Our target was a DUF3368 domain-containing protein, with this sequence: MECATMIVSNSTPLINFAAIQRLDILEQLFATIYIPAAVKQEVLVKGAAYNSADEIRNAAFIRTMSIRNVALFNSLRMDLDDGEAEAITLALEQDAELVLLDEAAGRKTAKFHNLTMSGSIGCLATAKQQGLITEIKPILNMMQDKARYWLSKSLYQHVLLKCDELG

The binder was a nanobody, numbered sequentially along its chain, and it began as: EVQVVESGGGLVQPGGSLRLSCAASGFSESFSVYLIGWYRQAPGNQHERVAIIHSSGKTFYPDSVKGRFTISRDNAKNTGYLQMNSLKSEDTAVYYCAAFLIRGGITQYWGQGTQVTVSS

The predicted pose of the binder on its target:
């Protein structure tokens, strides 16, 4: 019997890829992504705002899993929104291989708990390495436009430099 | 550290078949947790993904090879495979195996490549 890889995601990475109609990238990178109930509700609500709720609802690769450690969740949500707190709780419970988080507070908390993490930018970089996309720049620009995924100028330039797309 | 080594390339006539193997060694993790991919590069600079297989066994192919190529893995032997059927001259390329590990960040390991030539 073979161990399955467990990937957990917060709302923001899913919304970013759904808003640009590229959930296919996440499916090809990870095969299956698990989300807790709070994250599922959030992505369906926010996906409606970006005309992508049906794509998210119909994405069989995104599966819901309930958390059990309510005490940890309540402790984490003192400093995090419910989606982030639930995603980190689920990742710890399941010893997840990777948790997808885009926002600074959630990423800092995941690092403190020694979770391996990535985010929308990391997924784009990996997709380029795997040949799923040719360039990240047009996709990142589309996310800023359609998902309002705002990056600082320095982060944007740093990402393009690391991916050999600056200049 | 993980190393991957391709084998099984060679010269084949159009319509023929080849099976490529990707032997993995040097693991810090079980082979079963790696994503295995096959890539090809023909003269003229563009590499192309031709198959990937996840730890779950789920596979993905581009349209250019779908129905003709099949990726598989034998986790007990730490080996991935690419079965290539109905080969065409445009399949001529150097074929590379790659292993991707998500744990500890997203890391990748590439083989040196094996030549496949489809010619009458």
């Amino acid at each position: 019997m073979e161990c399955a890889t467990m990937i957990v995601s917060n709302s923001t990475p899913l919304i970013n890829f759904a808003a640009i109609q590229r959930l296919d990238i996440l499916e090809q990178l990870f095969a299956t992504i698990y989300i807790p109930a709070a994250v599922k509700q959030e992505v369906l609500v926010k996906g409606a705002a970006y005309n992508s709720a049906d794509e998210i609802r119909n994405a069989a690769f995104i599966r819901t899993m309930s958390i059990r450690n309510v005490a940890l969740f309540n402790s984490l949500r003192m400093d995090l929104d419910d989606g982030e707190a639930e995603a980190i709780t689920l990742a710890l419970e399941q010893d997840a291989e990777l948790v997808l988080l885009d926002e600074a507070a959630g990423r800092k908390t995941a690092k403190f708990h020694n979770l391996t993490m990535s985010g929308s930018i990391g997924c784009l970089a990996t997709a380029k390495q795997q040949g799923l996309i040719t360039e990240i720049k047009p996709i990142l620009n589309m996310m800023q436009d359609k998902a309002r995924y705002w990056l600082s100028k320095s982060l944007y330039q740093h990402v393009l430099l690391k991916c050999d797309e600056l200049g | 550290e993980v190393q991957v080594v391709e084998s099984g390339g060679g010269l084949v006539q159009p319509g023929g078949s080849l099976r490529l193997s990707c032997a993995a060694s040097g693991f810090s993790e079980s082979f079963s947790v790696y994503l295995i991919g096959w890539y090809r590069q023909a003269p003229g600079n563009q590499h192309e993904r031709v198959a990937i297989i996840h730890s779950s066994g789920k596979t993905f192919y581009p349209d250019s090879v779908k129905g003709r190529f099949t990726i598989s893995r034998d986790n007990a032997k730490n080996t991935g495979y690419l079965q290539m059927n109905s080969l065409k001259s445009e399949d001529t390329a150097v074929y590379y195996c790659a292993a991707f590990l998500i744990r500890g960040g997203i890391t990748q390991y590439w083989g040196q490549g094996t030549q496949v030539t489809v010619s009458s």

Every structure and binding effect described here was computed, and none was measured.

The first design swapped S to Y at position 56, in the binder's CDR2. Versus the starting sequence, our initial working design, it was predicted to be much the weaker binder. The serine had only grazed the target's A31, and with tyrosine the nanobody could not be placed reliably. Perhaps there was too little room for a ring. We kept the serine.

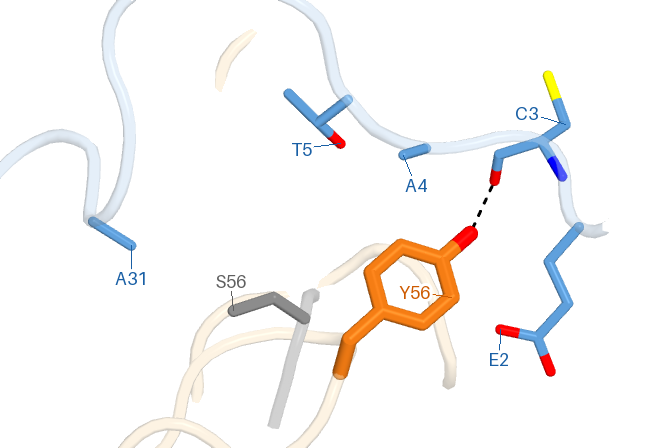
S to Y at position 56, with the old side chain gray, the new one orange, and target residues E2, C3, A4, T5 and A31 blue. Each close-up shows one of several predicted models, with close polar atoms joined by dashes; the text counts only contacts that most of the models share.

Next came Y to N at position 34, in CDR1. Predicted binding after this swap was greatly improved. The tyrosine had made no lasting contact, whereas asparagine hydrogen-bonded to the target's E97. In the binder's CDR3, I102 now lay against E97 too, and R103 gained a salt bridge to target D95 and a hydrogen bond to its backbone, although I106 left target T126. A small polar residue may have let both loops settle against this acidic patch. This became the working design.

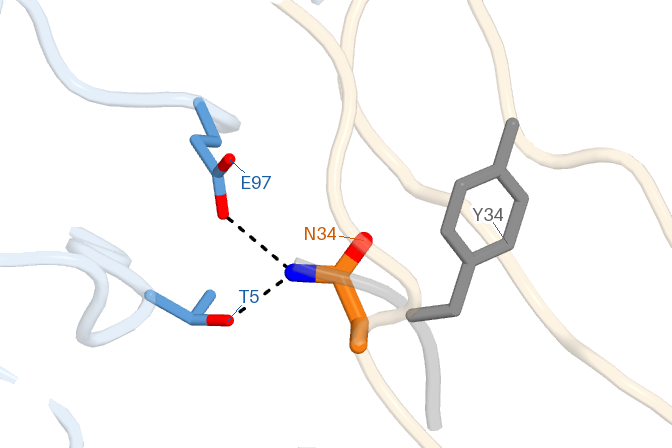
Y to N at position 34, with target residues T5 and E97.

Then we had F to L at position 100, in CDR3. This design was expected to bind less avidly than the working design. Leucine kept the ring's contact with target Q130 and added T126, and the binder's Y39, I106 and Q108 picked up contacts too. But binder R103 lost its salt bridge and hydrogen bond to target D95, which may have outweighed those gains. Phenylalanine stayed.

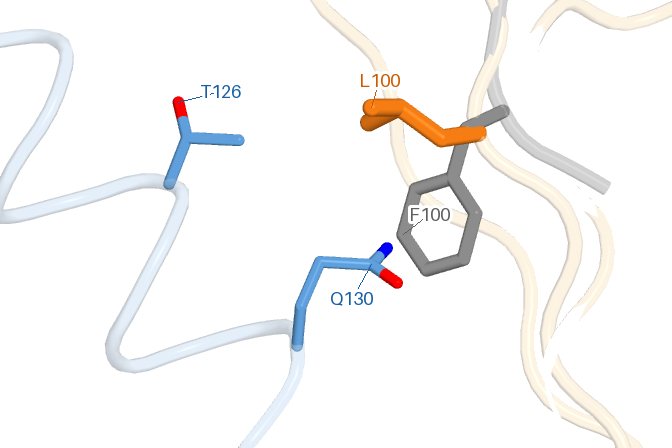
F to L at position 100, with target residues T126 and Q130.

The design with F to R at position 60, in CDR2, bound far worse in the predictions. Phenylalanine had rested against the target's E27 and Q28, and arginine left no dependable model of the complex. A positive charge beside a glutamate might sound attractive, but this spot seemed to prefer a flat, nonpolar face against the carbon stems of those side chains. We dropped the swap.

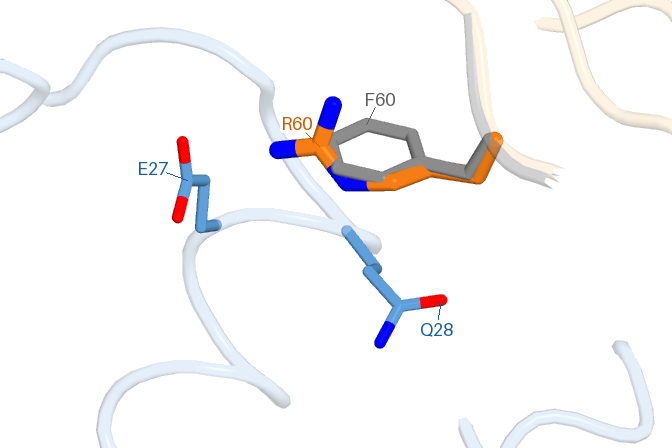
F to R at position 60, with the variant laid onto the earlier design's pose beside target E27 and Q28.

R to Y at position 103, placed in the working design's CDR3, shifted predicted binding sharply for the worse. Arginine had engaged the target's D95 and E97, while tyrosine, which has no charge to offer them, found no stable partner. Binder N34 also lost target E97, and binder I102 lost target F30. New contacts from binder I106 to target F30 and T126 apparently could not compensate, and arginine remained.

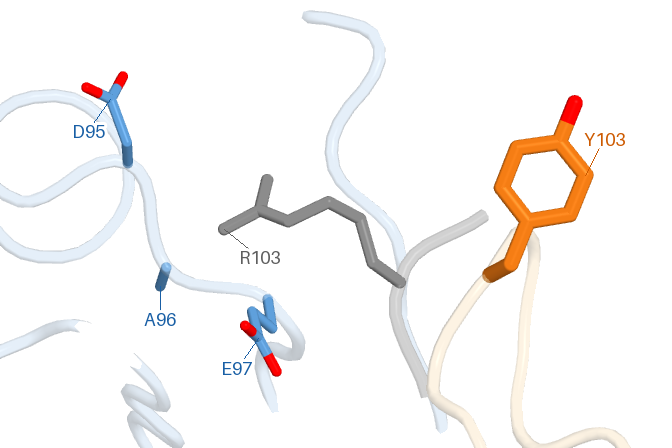
R to Y at position 103, with target residues D95, A96 and E97.

Back in CDR1, the next swap was L to F at position 35. Against the working design, this was modelled as the weaker binder. Leucine had only brushed the target's Q28, L29 and Q130, whereas phenylalanine sat against Q130, and nothing was lost elsewhere. The contacts therefore did not explain the decline. The swap was set aside.

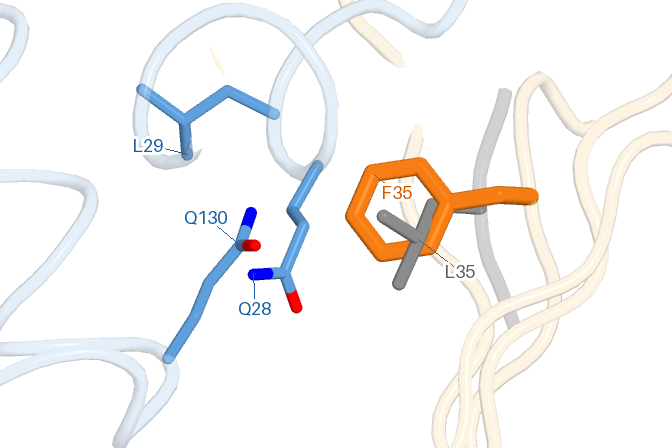
L to F at position 35, with target residues Q28, L29 and Q130.

Another design made the swap R to N at position 103. Computed binding afterwards was reduced. Asparagine is short and neutral, and it kept none of arginine's hold on target D95 and E97. Again the binder's N34 and I102 let go of target E97 and F30, respectively. Binder S55 reached the backbone of target C3 and binder I106 met target T126, but that seemed a poor exchange. We kept arginine.

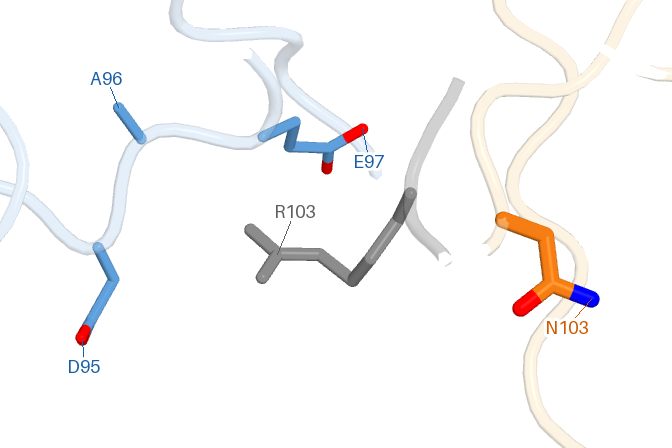
R to N at position 103, with target residues D95, A96 and E97.

What about R to Q at position 103? This design was also predicted to bind less avidly than the working design. Glutamine is longer than asparagine, yet it made no consistent contact either. The same links from binder N34 and I102 disappeared, while binder I106 again met target T126. A longer amide, it seemed, could not stand in for a charge, and the working design was unchanged.

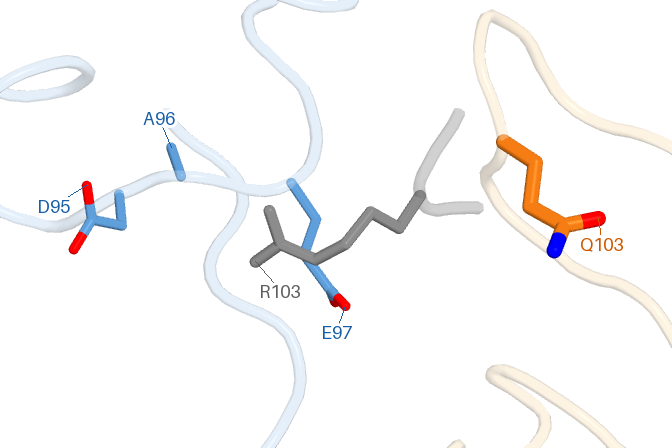
R to Q at position 103, with target residues D95, A96 and E97.

Further along CDR3, the design with Q to N at position 108 bound about equally well in the model. Both side chains merely skimmed the target's Q129, so shortening the residue probably put little at stake. With no gain, glutamine stayed.

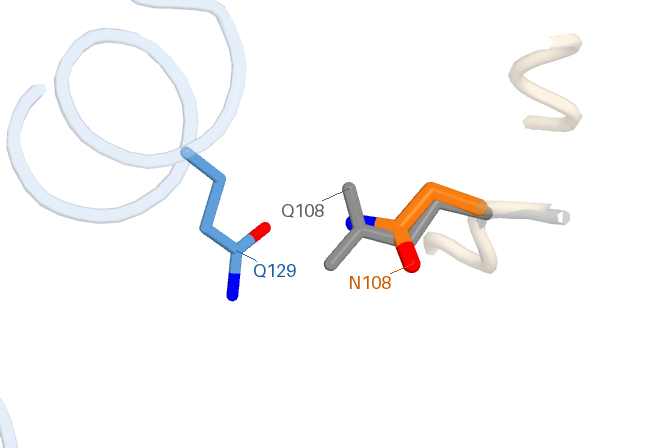
Q to N at position 108, with target residue Q129.

K to N at position 58, introduced into CDR2, moved predicted binding strongly in the unfavorable direction. Lysine had lain along the target's E27 and A31 and formed a salt bridge with E27. Asparagine retained only the contact with A31. Since no other contacts changed, losing both reach and charge toward E27 was the likely cause. We kept lysine.

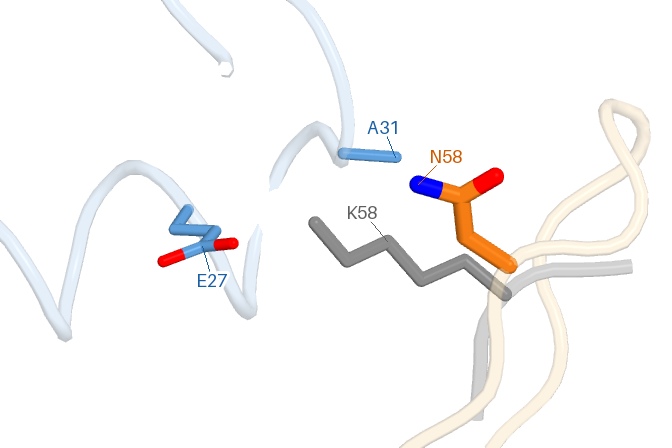
K to N at position 58, with target residues E27 and A31.

Then came R to P at position 103. Compared with the working design, it was predicted to be a far weaker binder. Proline did nestle against target I7, F30 and E97, and the backbone of binder G104 hydrogen-bonded to target T126. However, the bonds to target D95 vanished, binder N34 lost target E97, and binder I102 came away from target F30 and L98. Proline restricts the backbone, so it may have reshaped the loop as well as removing the charge. It was not carried forward.

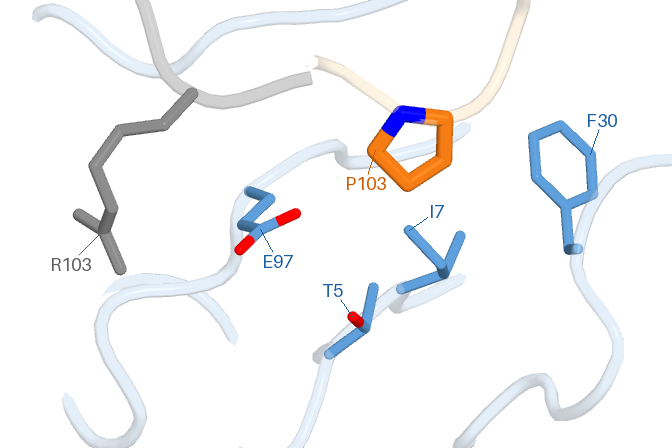
R to P at position 103, with the old binder laid onto the new pose beside target I7, F30 and E97.

The following design swapped H to M at position 54, in CDR2. Modelled binding after that was greatly reduced. Histidine had hydrogen-bonded to the backbone of target Q28 while fitting against L29, F30 and A31 beside it. With methionine, no trustworthy arrangement emerged. Its flexible, nonpolar side chain presumably replaced neither the ring's shape nor its hydrogen bond, and histidine stayed.

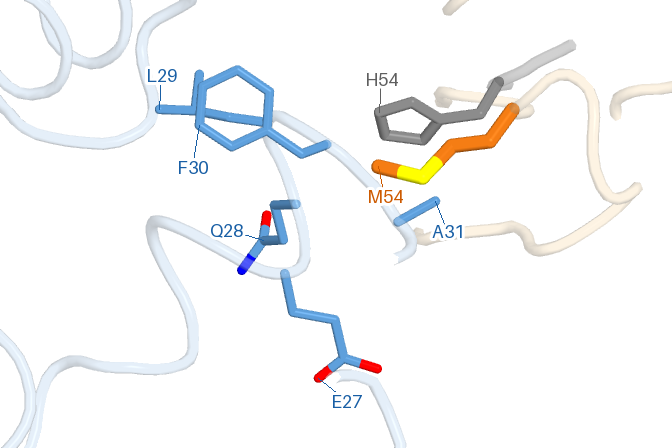
H to M at position 54, with target residues E27 through A31.

Next was L to N at position 35. This design was expected to bind far less avidly than the working design. Where leucine had hardly made contact, asparagine hydrogen-bonded to target Q130 and the backbone of target L29. Yet binder N34 lost its hydrogen bond to target E97, as did binder R103 to the backbone of target D95. Satisfying such a short side chain may have pulled the loops out of position. We discarded the swap.

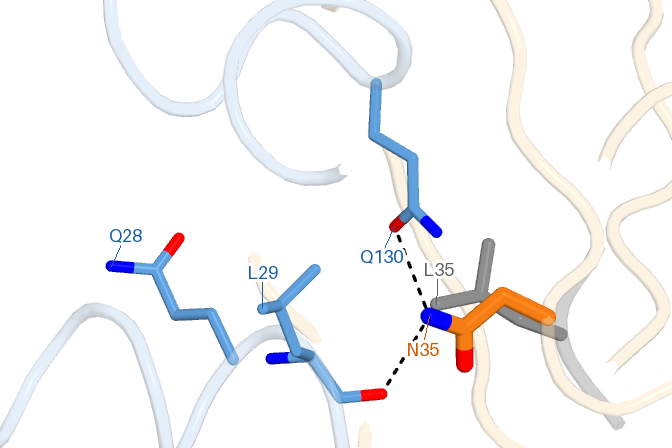
L to N at position 35, with target residues Q28, L29 and Q130.

The design with I to A at position 102, in CDR3, was computed to bind far worse. Isoleucine had sat among the target's F30, E97 and L98, and with alanine the binder's placement became uncertain. A lone methyl group probably left this largely hydrophobic patch unfilled. Isoleucine remained.

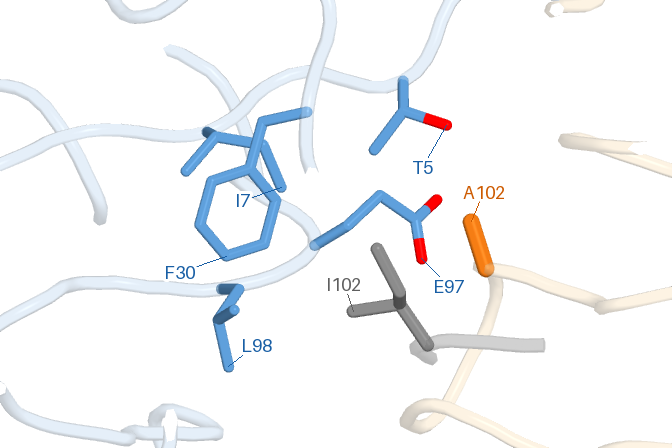
I to A at position 102, with target residues including F30, E97 and L98.

R to S at position 103, when put into the working design, shifted predicted binding unfavorably. Serine formed no persistent contact in place of arginine's with target D95 and E97. Once more, the binder's N34 and I102 parted from target E97 and F30, respectively. That recurring pattern suggested that arginine also helped hold its neighbors in place, and we kept it.

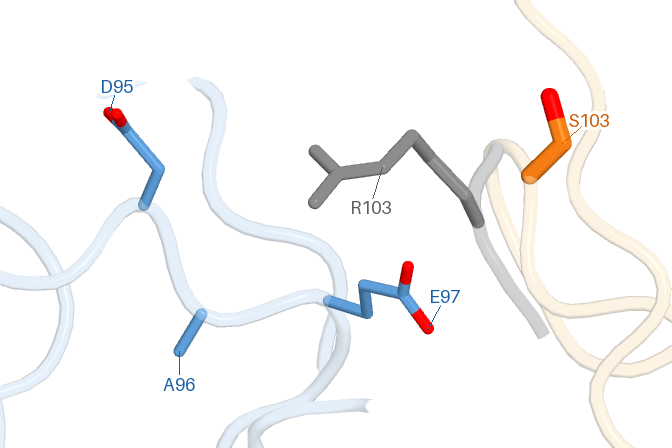
R to S at position 103, with target residues D95, A96 and E97.

Then we had L to Q at position 35. Versus the working design, this was predicted to be the stronger binder. Glutamine turned leucine's glancing contact into a hydrogen bond with target Q130. Binder Y39 lost its bond to that residue's backbone, binder F100 moved from target Q130 to T126, and binder I106 gained target L98. Unlike asparagine, glutamine left the bonds to the acidic patch intact, perhaps because it could reach Q130 without displacing the loops. This became the working design.

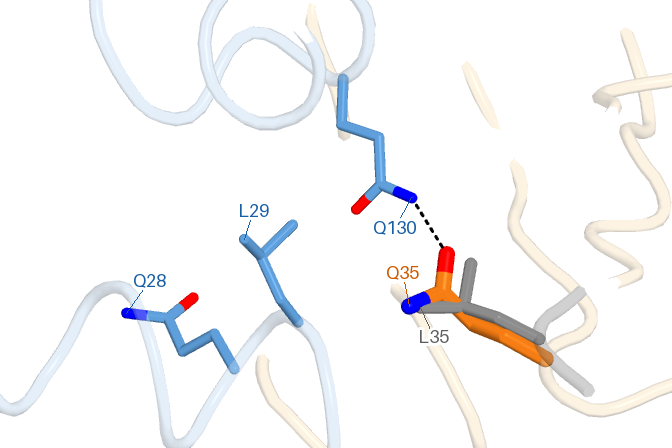
L to Q at position 35, with target residues Q28, L29 and Q130.

The best design overall thus combined Y to N at position 34 with L to Q at position 35. Its interface was modelled with confidence, and it was predicted to bind far better than the start.

Its sequence was: EVQVVESGGGLVQPGGSLRLSCAASGFSESFSVNQIGWYRQAPGNQHERVAIIHSSGKTFYPDSVKGRFTISRDNAKNTGYLQMNSLKSEDTAVYYCAAFLIRGGITQYWGQGTQVTVSS

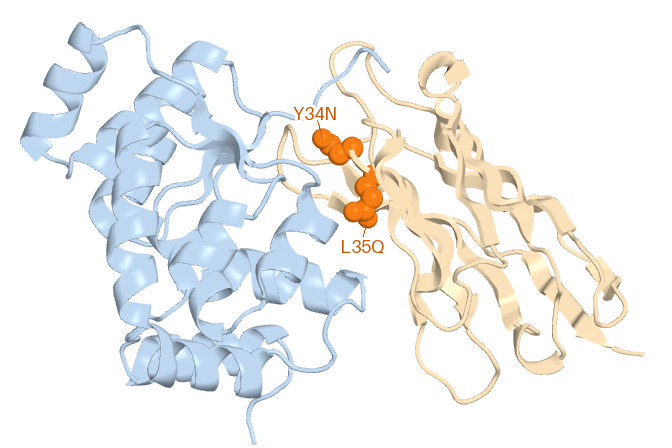
The whole final complex, with the target pale blue, the binder pale orange, and the side chains that differ from the start as orange spheres.

So what did this target want from a binder? At its acidic D95 and E97, the predictions favored a small hydrogen-bonding residue at binder position 34 and a long, positive one at 103. In the final model, N34 bonded to target T5 and E97, and R103 formed salt bridges with both acids. Every replacement tried for that arginine fared worse, tyrosine and proline most of all. Next door, target F30 and L98 called for a substantial hydrophobic side chain, supplied by binder I102.

Along the target's stretch from E27 to A31, the predictions favored a hydrogen-bonding ring at binder H54, a long positive side chain at K58 and an aromatic face at F60. Near target T126 and Q130, they preferred phenylalanine over leucine at binder position 100 and glutamine at 35, while position 108 accepted either amide. The binder's framework residues Y39 and R49 also touched the target, but were never varied.

The predictions argued against tyrosine at binder positions 34 and 56, phenylalanine or asparagine at 35, trimming 102, and removing the charge at 58 or 103. Above all, they favored new contacts that left the binder's hold on the acidic patch undisturbed.